# Designing an antibody Fv against Cas2

The target is the CRISPR-associated endoribonuclease Cas2 from Thermoprotei.

Target sequence: MVKIIVVFDVLEEYREVRDELRRYLKDRGGFFRQYSVYEVDLPEREVSSFLRGIHRIIRKGAGRVEVLFPCSRCYSGIVEFDTYDSFSESVL

Starting Fv, with each chain numbered sequentially: VH: QVQLQETGGGLVQPGGSMKISCVTSGFSFGISLMSWVRQSPGKGLEWVAEIRSYGSISTTYYAPSVKGRFTVSRDDSQNMVYLQMNNLRAEDTGIYYCAQEDFELWAFAYWGQGTTVTVSS VL: DIVLTQTPLTLPVSPGQRATISCRASQSLSEEQIEYFNWYQQKPGQPPKLLVHAASNLESGVPARFSGSGSGTDFTLTIHPVEPEDFATYYCQQLGSDSSTFGGGTKLEIK

The two are predicted to dock like this:
């Protein structure tokens, strides 16, 4: 299995293309990490067709897609700052 | 852009080893899809091996006829792809082409001129 | 393994006529309405040259007299009208997820 992180941005006038890309990623087991960032795990032999599918979708609109292939050590070493709960720590 | 060119062919005895090389055209979209294809009078074109490279990862694939005997590799710093051929047999004789798959076409769009490998007892 | 069977092995035609070359796959080559199937032309002393990708898309610079068609398991290359420069050997190819295979070739000969 290859771990893949997909980062994308699509102009709002092409939101149908952005939605197609999200569906494409989800159909392949992709899960939401954060806004415009998905994580996908695929067998090695499926990576080339996966990348071609991304390119086929994004070229219908205007945007950018970046695809990262982190090694296990790099992935496990992701530093994350999550402050969604910091607001709830204040006096309620 | 560098044109594909194979080197290193020649005469070798059965059971021997040989390494052939290809100067490649590099990466497109951060992707390099390179195959070795051989041609003999008795078999026509036969796909032999592939090395697929995406960013920091590479994977290799082999035809059943060469699996375990041949190893494909690359040196990204020199834009070189290699085919190490061990335990050579008479049926491995032929012209060896390196071919680059175009990412958008899913087809071997670029070919070298070939290098001849002769396995003679 | 996917086997590609090309017919005929040798196809004699006269310039100006239609040539039809067939390739049959042992398994369907369609995935998500995409055909992972290509045609190549090879002249003596030269490497193969890509003519058609995805069964029916002509490569840039390939004359319109060439036409690819088919889907699934049955594919056809048609040349009409045949010109003198078209006498060559033609190969079909499939591209799989972890392998590729070529057909045995069809030699287009002057009649």
């Amino acid at each position: 299995m290859v771990k893949i992180i997909v980062v994308f941005d699509v102009l709002e006038e092409y939101r149908e293309v952005r939605d197609e890309l999200r569906r494409y990623l989800k159909d392949r087991g992709g899960f939401f990490r954060q806004y415009s960032v998905y994580e996908v795990d695929l067998p090695e032999r499926e990576v080339s067709s996966f990348l071609r599918g991304i390119h086929r979708i994004i070229r219908k609109g205007a945007g950018r897609v970046e695809v990262l292939f982190p090694c296990s050590r790099c992935y496990s070493g992701i530093v994350e700052f999550d402050t969604y709960d910091s607001f709830s720590e204040s006096v309620l | 852009q560098v044109q594909l060119q194979e080197t290193g062919g020649g005469l070798v005895q059965p059971g021997g080893s040989m390494k052939i090389s290809c100067v490649t055209s590099g990466f497109s979209f951060g992707i390099s899809l390179m195959s070795w294809v051989r041609q003999s009078p008795g078999k026509g074109l036969e796909w032999v091996a592939e090395i697929r490279s995406y960013g920091s990862i590479s994977t290799t694939y082999y035809a059943p006829s060469v699996k375990g005997r041949f190893t494909v590799s690359r040196d990204d710093s020199q834009n070189m792809v290699y085919l190490q051929m061990n335990n050579l047999r008479a049926e491995d004789t032929g012209i060896y082409y390196c071919a680059q798959e175009d990412f958008e076409l899913w087809a071997f769009a670029y070919w070298g001129q070939g290098t001849t490998v002769t396995v003679s007892s | 393994d996917i086997v590609l069977t090309q017919t005929p092995l040798t196809l004699p035609v006269s310039p100006g006529q239609r040539a039809t070359i067939s390739c049959r796959a042992s398994q369907s080559l369609s995935e998500e309405q995409i055909e992972y199937f290509n045609w190549y032309q090879q002249k003596p002393g030269q490497p193969p040259k890509l003519l058609v990708h995805a069964a029916s898309n002509l490569e840039s610079g390939v004359p319109a007299r060439f036409s690819g068609s088919g889907s699934g398991t049955d594919f056809t290359l048609t040349i009409h009208p045949v010109e003198p420069e078209d006498f060559a050997t033609y190969y079909c190819q499939q591209l799989g997820s972890d392998s590729s295979t070529f057909g045995g070739g069809t030699k287009l000969e002057i009649k």

All structures and shifts in binding described here are computed predictions, not measurements.

## Step 1

Heavy F103L/E104Y/L105Y/W106Q rewrites part of CDR-H3. Originally, heavy F103 rests against target L51, R52 and H55, heavy E104 meets target H55 and pairs with target R59, and heavy W106 covers target S49 and R52. Heavy L105 has no lasting contact.

The result is a large predicted loss, with no reliable binding geometry. Removing aromatic packing and a salt bridge together may be responsible. The starting design remains the incumbent, the best so far.

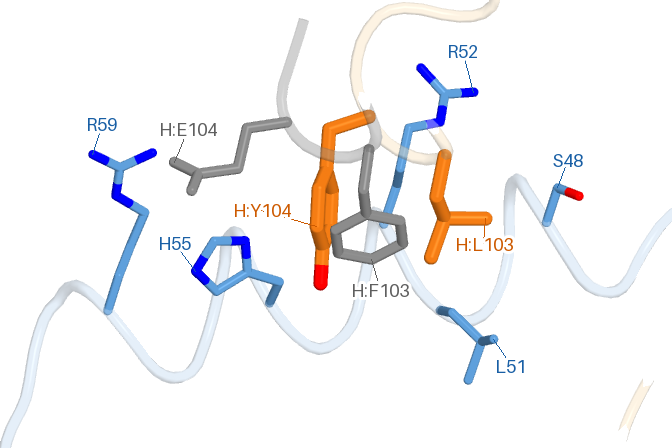
Heavy F103L/E104Y near target L51, R52, H55 and R59, with old side chains gray, new ones orange and target residues blue. The close-ups each come from a single predicted structure, whose polar contacts are dashed; some don't hold up in repeat predictions, and the text doesn't count them.

## Step 2

Heavy F103R alone replaces the ring lying against target L51, R52 and H55.

This variant is far inferior by the score and cannot be placed with confidence. Arginine probably suits neither the nonpolar leucine nor the positive charge of target R52.

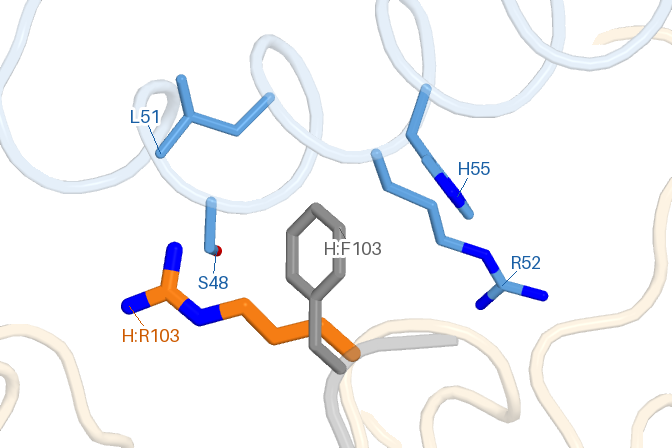
Heavy F103R, overlaid on the earlier pose, beside target L51, R52 and H55.

## Step 3

Heavy Y54N/F103I/E104I/L105P combines CDR-H3 changes with replacement of a CDR-H2 tyrosine that contacts target V47, L51 and F69.

A large predicted loss follows, and the pose is uncertain. Smaller side chains may cover this hydrophobic patch poorly, and proline may distort the loop.

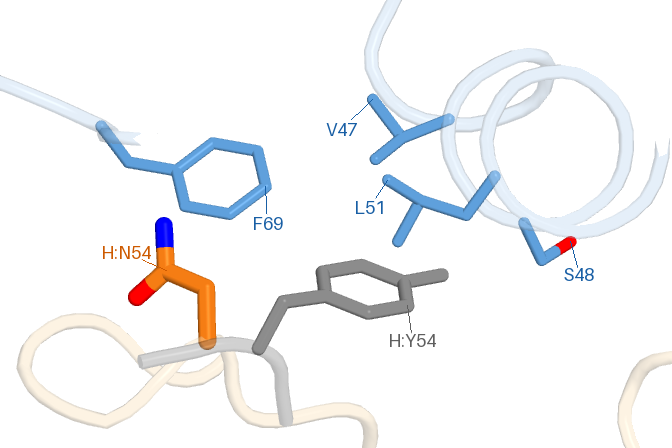
Heavy Y54N, overlaid on the earlier pose, near target V47, L51 and F69.

## Step 4

Heavy F29V/I31L/Y54H comes with light S97N. In CDR-H1, heavy F29 grazes target H55 and heavy I31 meets target L51. Heavy Y54 occupies the hydrophobic patch, while light S97 in CDR-L3 touches target R45.

By the score, the variant is much inferior, and no dependable complex emerges. Histidine may be too polar for the patch, though its effect is not isolated.

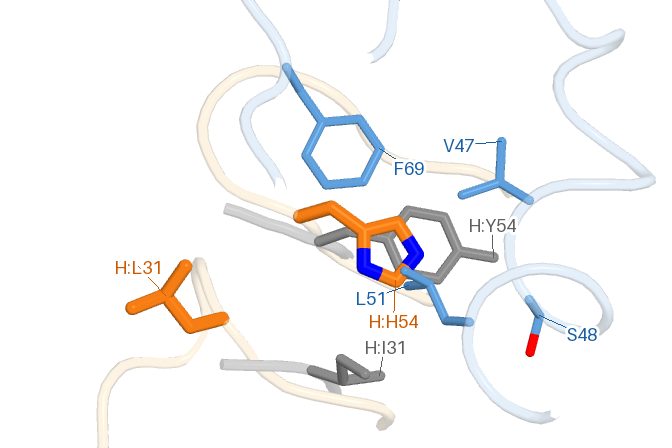
Heavy Y54H/I31L beside target V47, L51 and F69.

## Step 5

Heavy Y54L/I57M/F103L/W106H replaces the three aromatics around target L51, plus a CDR-H2 isoleucine resting on target V2 and F69.

The predicted loss is large, leaving the binding mode unresolved. Leucine is still nonpolar, so shape and ring area may matter beyond hydrophobicity.

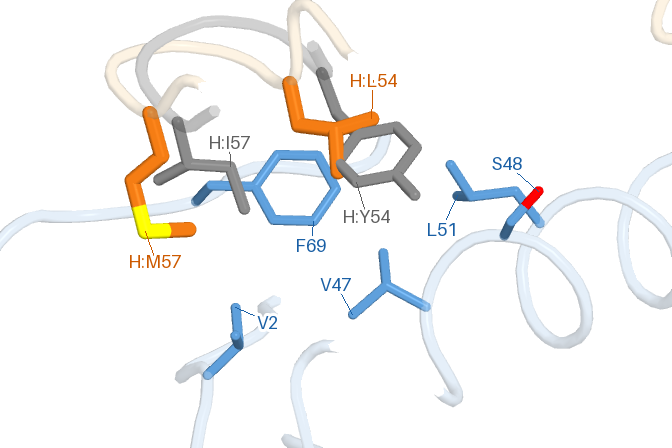
Heavy Y54L/I57M near target V2, V47, L51 and F69.

## Step 6

Heavy G55S/I57V is paired with light S97Q. Heavy G55 in CDR-H2 has no stable partner, heavy I57 contacts target V2 and F69, and light S97 meets target R45.

The combination proves far inferior by the score. Without a trustworthy pose, contacts cannot explain why.

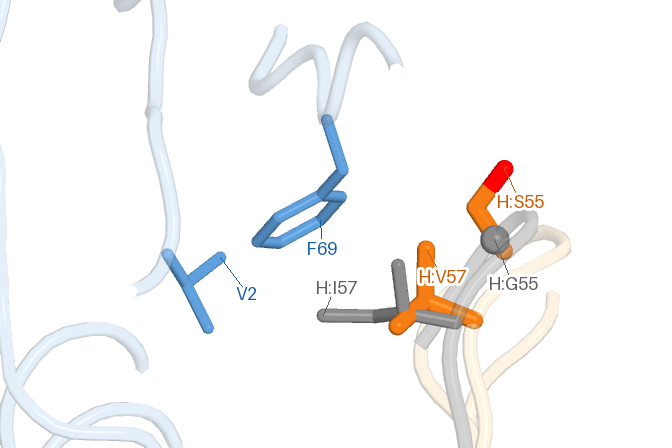
Heavy I57V/G55S, overlaid on the earlier pose, with target V2 and F69.

## Step 7

Heavy M34I/Y54F/I57V/E104Y alters a noncontacting CDR-H1 methionine, two residues against target F69, and the glutamate paired with target R59.

This gives a predicted loss, with no settled placement. Removal of the heavy Y54 hydroxyl or the salt bridge could contribute.

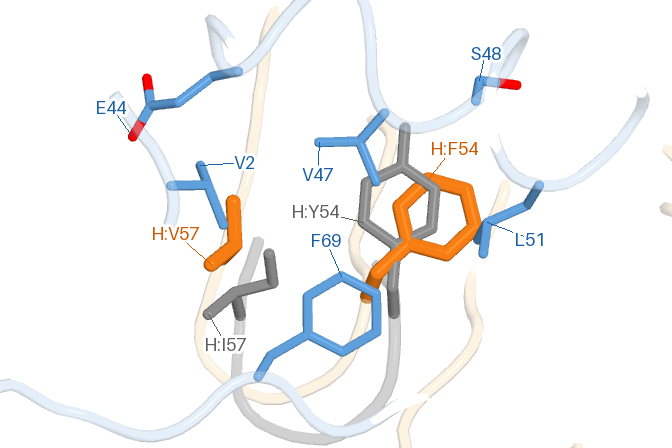
Heavy Y54F/I57V near target V2, E44, V47 and F69.

## Step 8

Heavy L33H/I57V accompanies light S97Q. Heavy L33 in CDR-H1 makes no consistent contact, heavy I57 lies on target V2 and F69, and light S97 touches target R45.

The variant is superior by the score and becomes the incumbent. In a shifted pose, heavy H33 brushes target S48 and heavy V57 meets target V2 and E44. Light Q97 lies along target S49 and R52, hydrogen-bonding to the S49 backbone. Heavy W106 gains a hydrogen bond to target H55, while heavy I31 and Y54 leave target L51.

Glutamine's reach may help, but step 6 also contains heavy I57V and light S97Q. The difference therefore points to adding heavy H33, retaining heavy G55, or both.

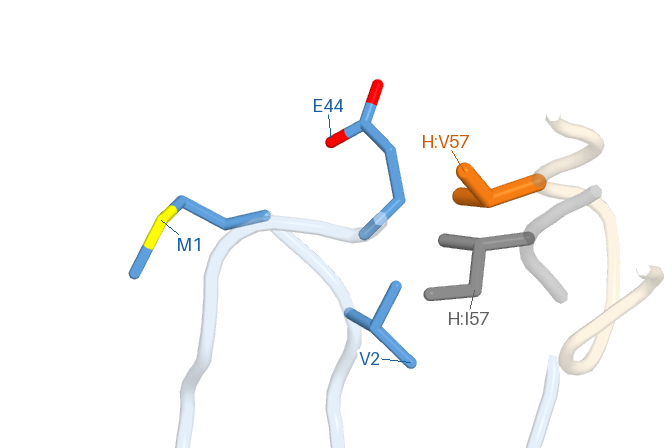
Heavy I57V near target M1, V2 and E44, with the old binder overlaid on the new pose.

## Step 9

Heavy V57T/F103T joins light I34V. In the incumbent, heavy V57 contacts target V2 and E44, heavy F103 meets target L51, and light I34 in CDR-L1 lies against target R56 and R59.

A large predicted loss results, without a credible pose. Each change reduces nonpolar surface, which plausibly weakens packing.

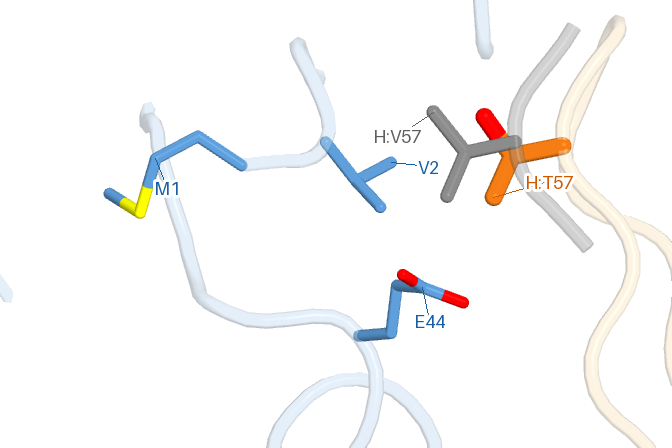
Heavy V57T beside target M1, V2 and E44.

## Step 10

Heavy S56D changes a CDR-H2 serine that only skims target C71.

It yields a predicted gain and is carried forward. Heavy D56 sits against target C71 and hydrogen-bonds to both the backbone and side chain of target S72. The gain belongs to this single change, probably because the carboxylate reaches donors that serine cannot.

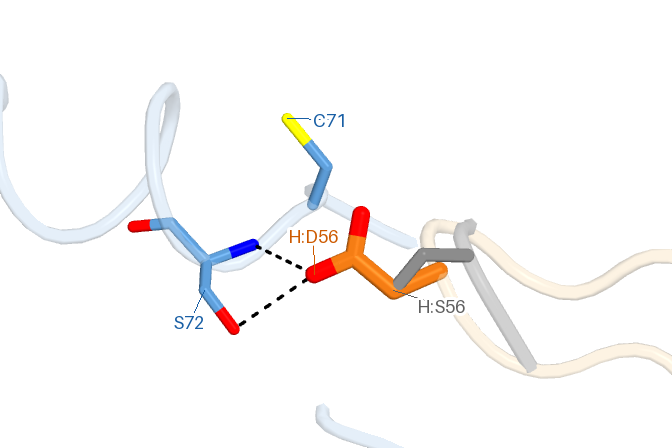
Heavy S56D with target C71 and S72.

## Step 11

Heavy S32A/Y54F/T59Q is combined with light Q97D. Heavy S32 grazes target F69, heavy Y54 covers target V2, V47 and F69, and heavy T59 meets target E44. Light Q97 bonds to the backbone of target S49.

The design is far inferior by the score, although heavy F54 and Q59 keep their packing partners and light D97 forms a salt bridge with target R52. The bond to target S49 disappears, as does a backbone hydrogen bond between heavy G55 and target F69. These losses may outweigh the new charge pair.

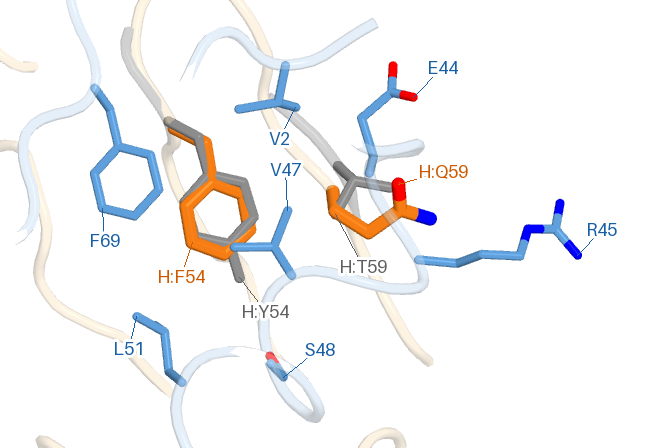
Heavy Y54F/T59Q near target V2, E44, V47 and F69.

## Step 12

Heavy M34I/G55S comes with light S30N/E59A. Of the old residues, only heavy G55 steadily engages the target, through its backbone bond to target F69.

The outcome is a predicted gain, and all four changes enter the incumbent. Heavy S55 nestles against target F69 and C71 and hydrogen-bonds to the latter's backbone; the other three still lack lasting contacts. Heavy T59 gains a hydrogen bond to target R45, and heavy F103 leaves target L51.

Serine is the likeliest contributor, but it is not tested alone. Its presence in step 6 suggests that any benefit depends on its surroundings.

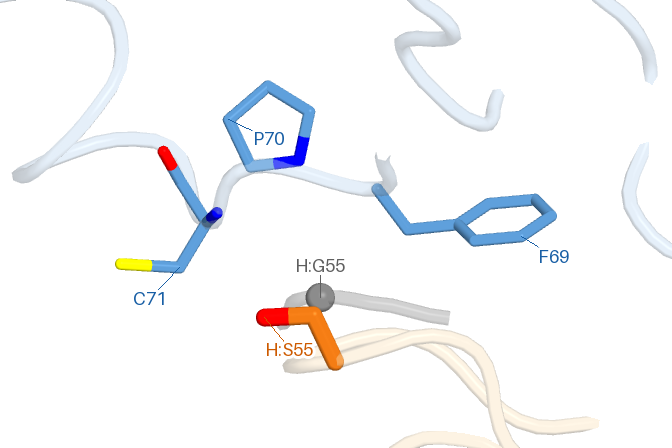
Heavy G55S beside target F69, P70 and C71.

## Step 13

Heavy Y54F/E101R is tried with light I34A/Q97S. Heavy Y54 covers target V2, V47 and F69, while heavy E101 in CDR-H3 has no regular target partner. Light I34 meets target R56 and R59, and light Q97 touches target S49.

The predicted loss is large. Heavy F54 keeps its packing and heavy R101 stays unengaged, but both shortened light residues lose contact, suggesting that their reach matters.

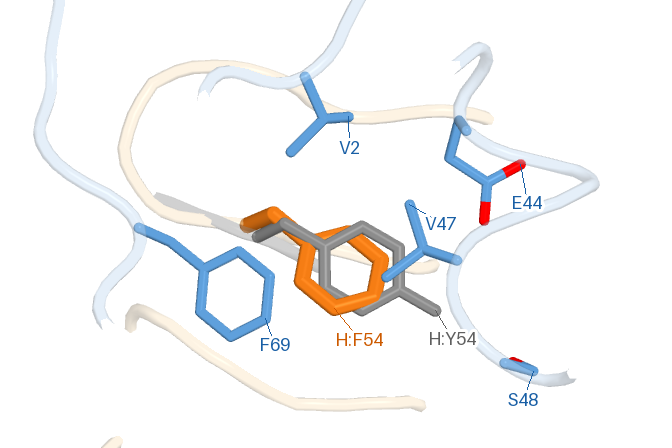
Heavy Y54F among target V2, E44, V47 and F69.

## Step 14

Heavy I31V/T59Y accompanies light I34D. Heavy I31 touches target F69, heavy T59 meets target E44 and bonds to target R45, and light I34 rests on target R56 and R59.

By the score, this is far inferior. The pose moves: heavy Y59 contacts target V2 and E44 without the R45 bond, and light D34 bonds to target S49 instead of pairing with either arginine. Tyrosine's bulk or the lost isoleucine packing may displace the binder.

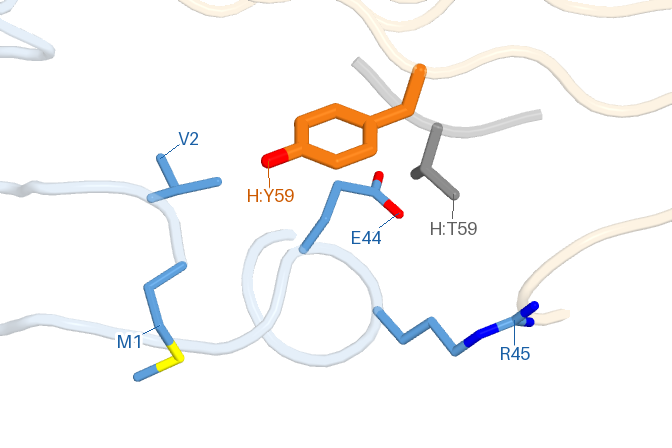
Heavy T59Y near target V2, E44 and R45.

## Step 15

Heavy S55Y joins light E32L/L95W. Heavy S55 sits against target F69 and C71, light E32 touches target R56, and the backbone of light L95 bonds to target R52.

The changes bring a large predicted loss and no convincing pose. The bulky rings may crowd these close contacts.

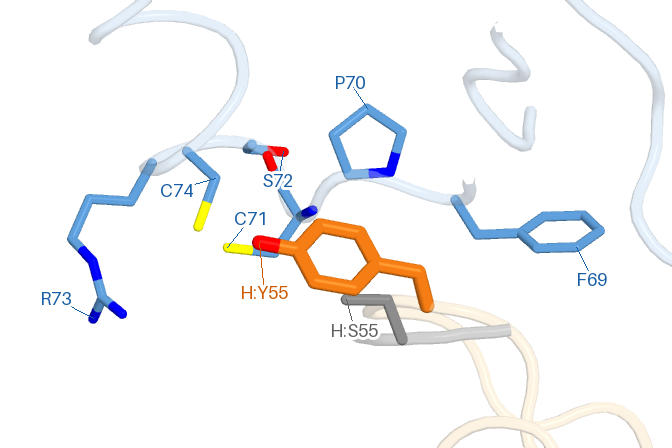
Heavy S55Y, overlaid on the earlier pose, along target F69 to C74.

## The resulting design

The best design comes from step 12 and is far superior to the start by the score, with a confidently predicted interface. It carries heavy L33H/M34I/G55S/S56D/I57V and light S30N/E59A/S97Q.

Final sequence: VH: QVQLQETGGGLVQPGGSMKISCVTSGFSFGISHISWVRQSPGKGLEWVAEIRSYSDVSTTYYAPSVKGRFTVSRDDSQNMVYLQMNNLRAEDTGIYYCAQEDFELWAFAYWGQGTTVTVSS VL: DIVLTQTPLTLPVSPGQRATISCRASQSLNEEQIEYFNWYQQKPGQPPKLLVHAASNLASGVPARFSGSGSGTDFTLTIHPVEPEDFATYYCQQLGQDSSTFGGGTKLEIK

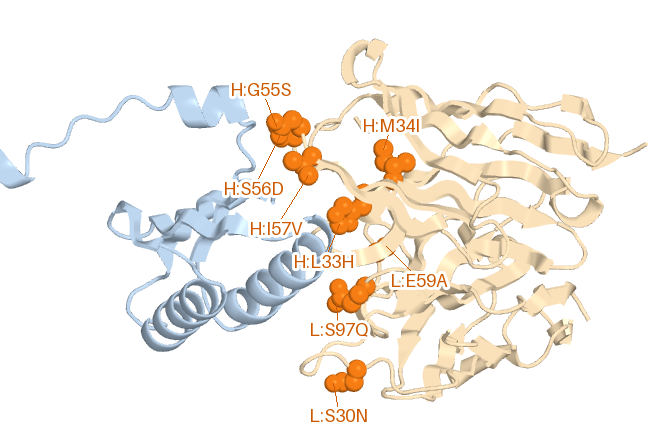
The final complex, with target pale blue, binder pale orange and side chains that differ from the start as orange spheres.

## What this target wants

Along target F69 to S72, the predictions favor compact hydrogen-bonding residues: aspartate at heavy 56, the only gain isolated, and serine at heavy 55 in that setting. Beside them, they favor tyrosine at heavy 54 over target V2, V47 and F69, valine at heavy 57, and threonine at heavy 59 against target E44 and R45.

On the target helix spanning S48 to R59, the favored design places histidine at heavy 33, tryptophan at heavy 106, isoleucine at light 34 and glutamine at light 97. Light E31 and Y36 supply polar partners for target R52 and R56, respectively.

The predictions disfavor arginine at heavy 103. Every variant replacing heavy Y54, F103 or W106, or light I34, also loses, although these changes mostly come in groups. With the same caution, avoid bulky rings at heavy 55 and 59, and do not assume that an added acid helps simply because target arginines are near.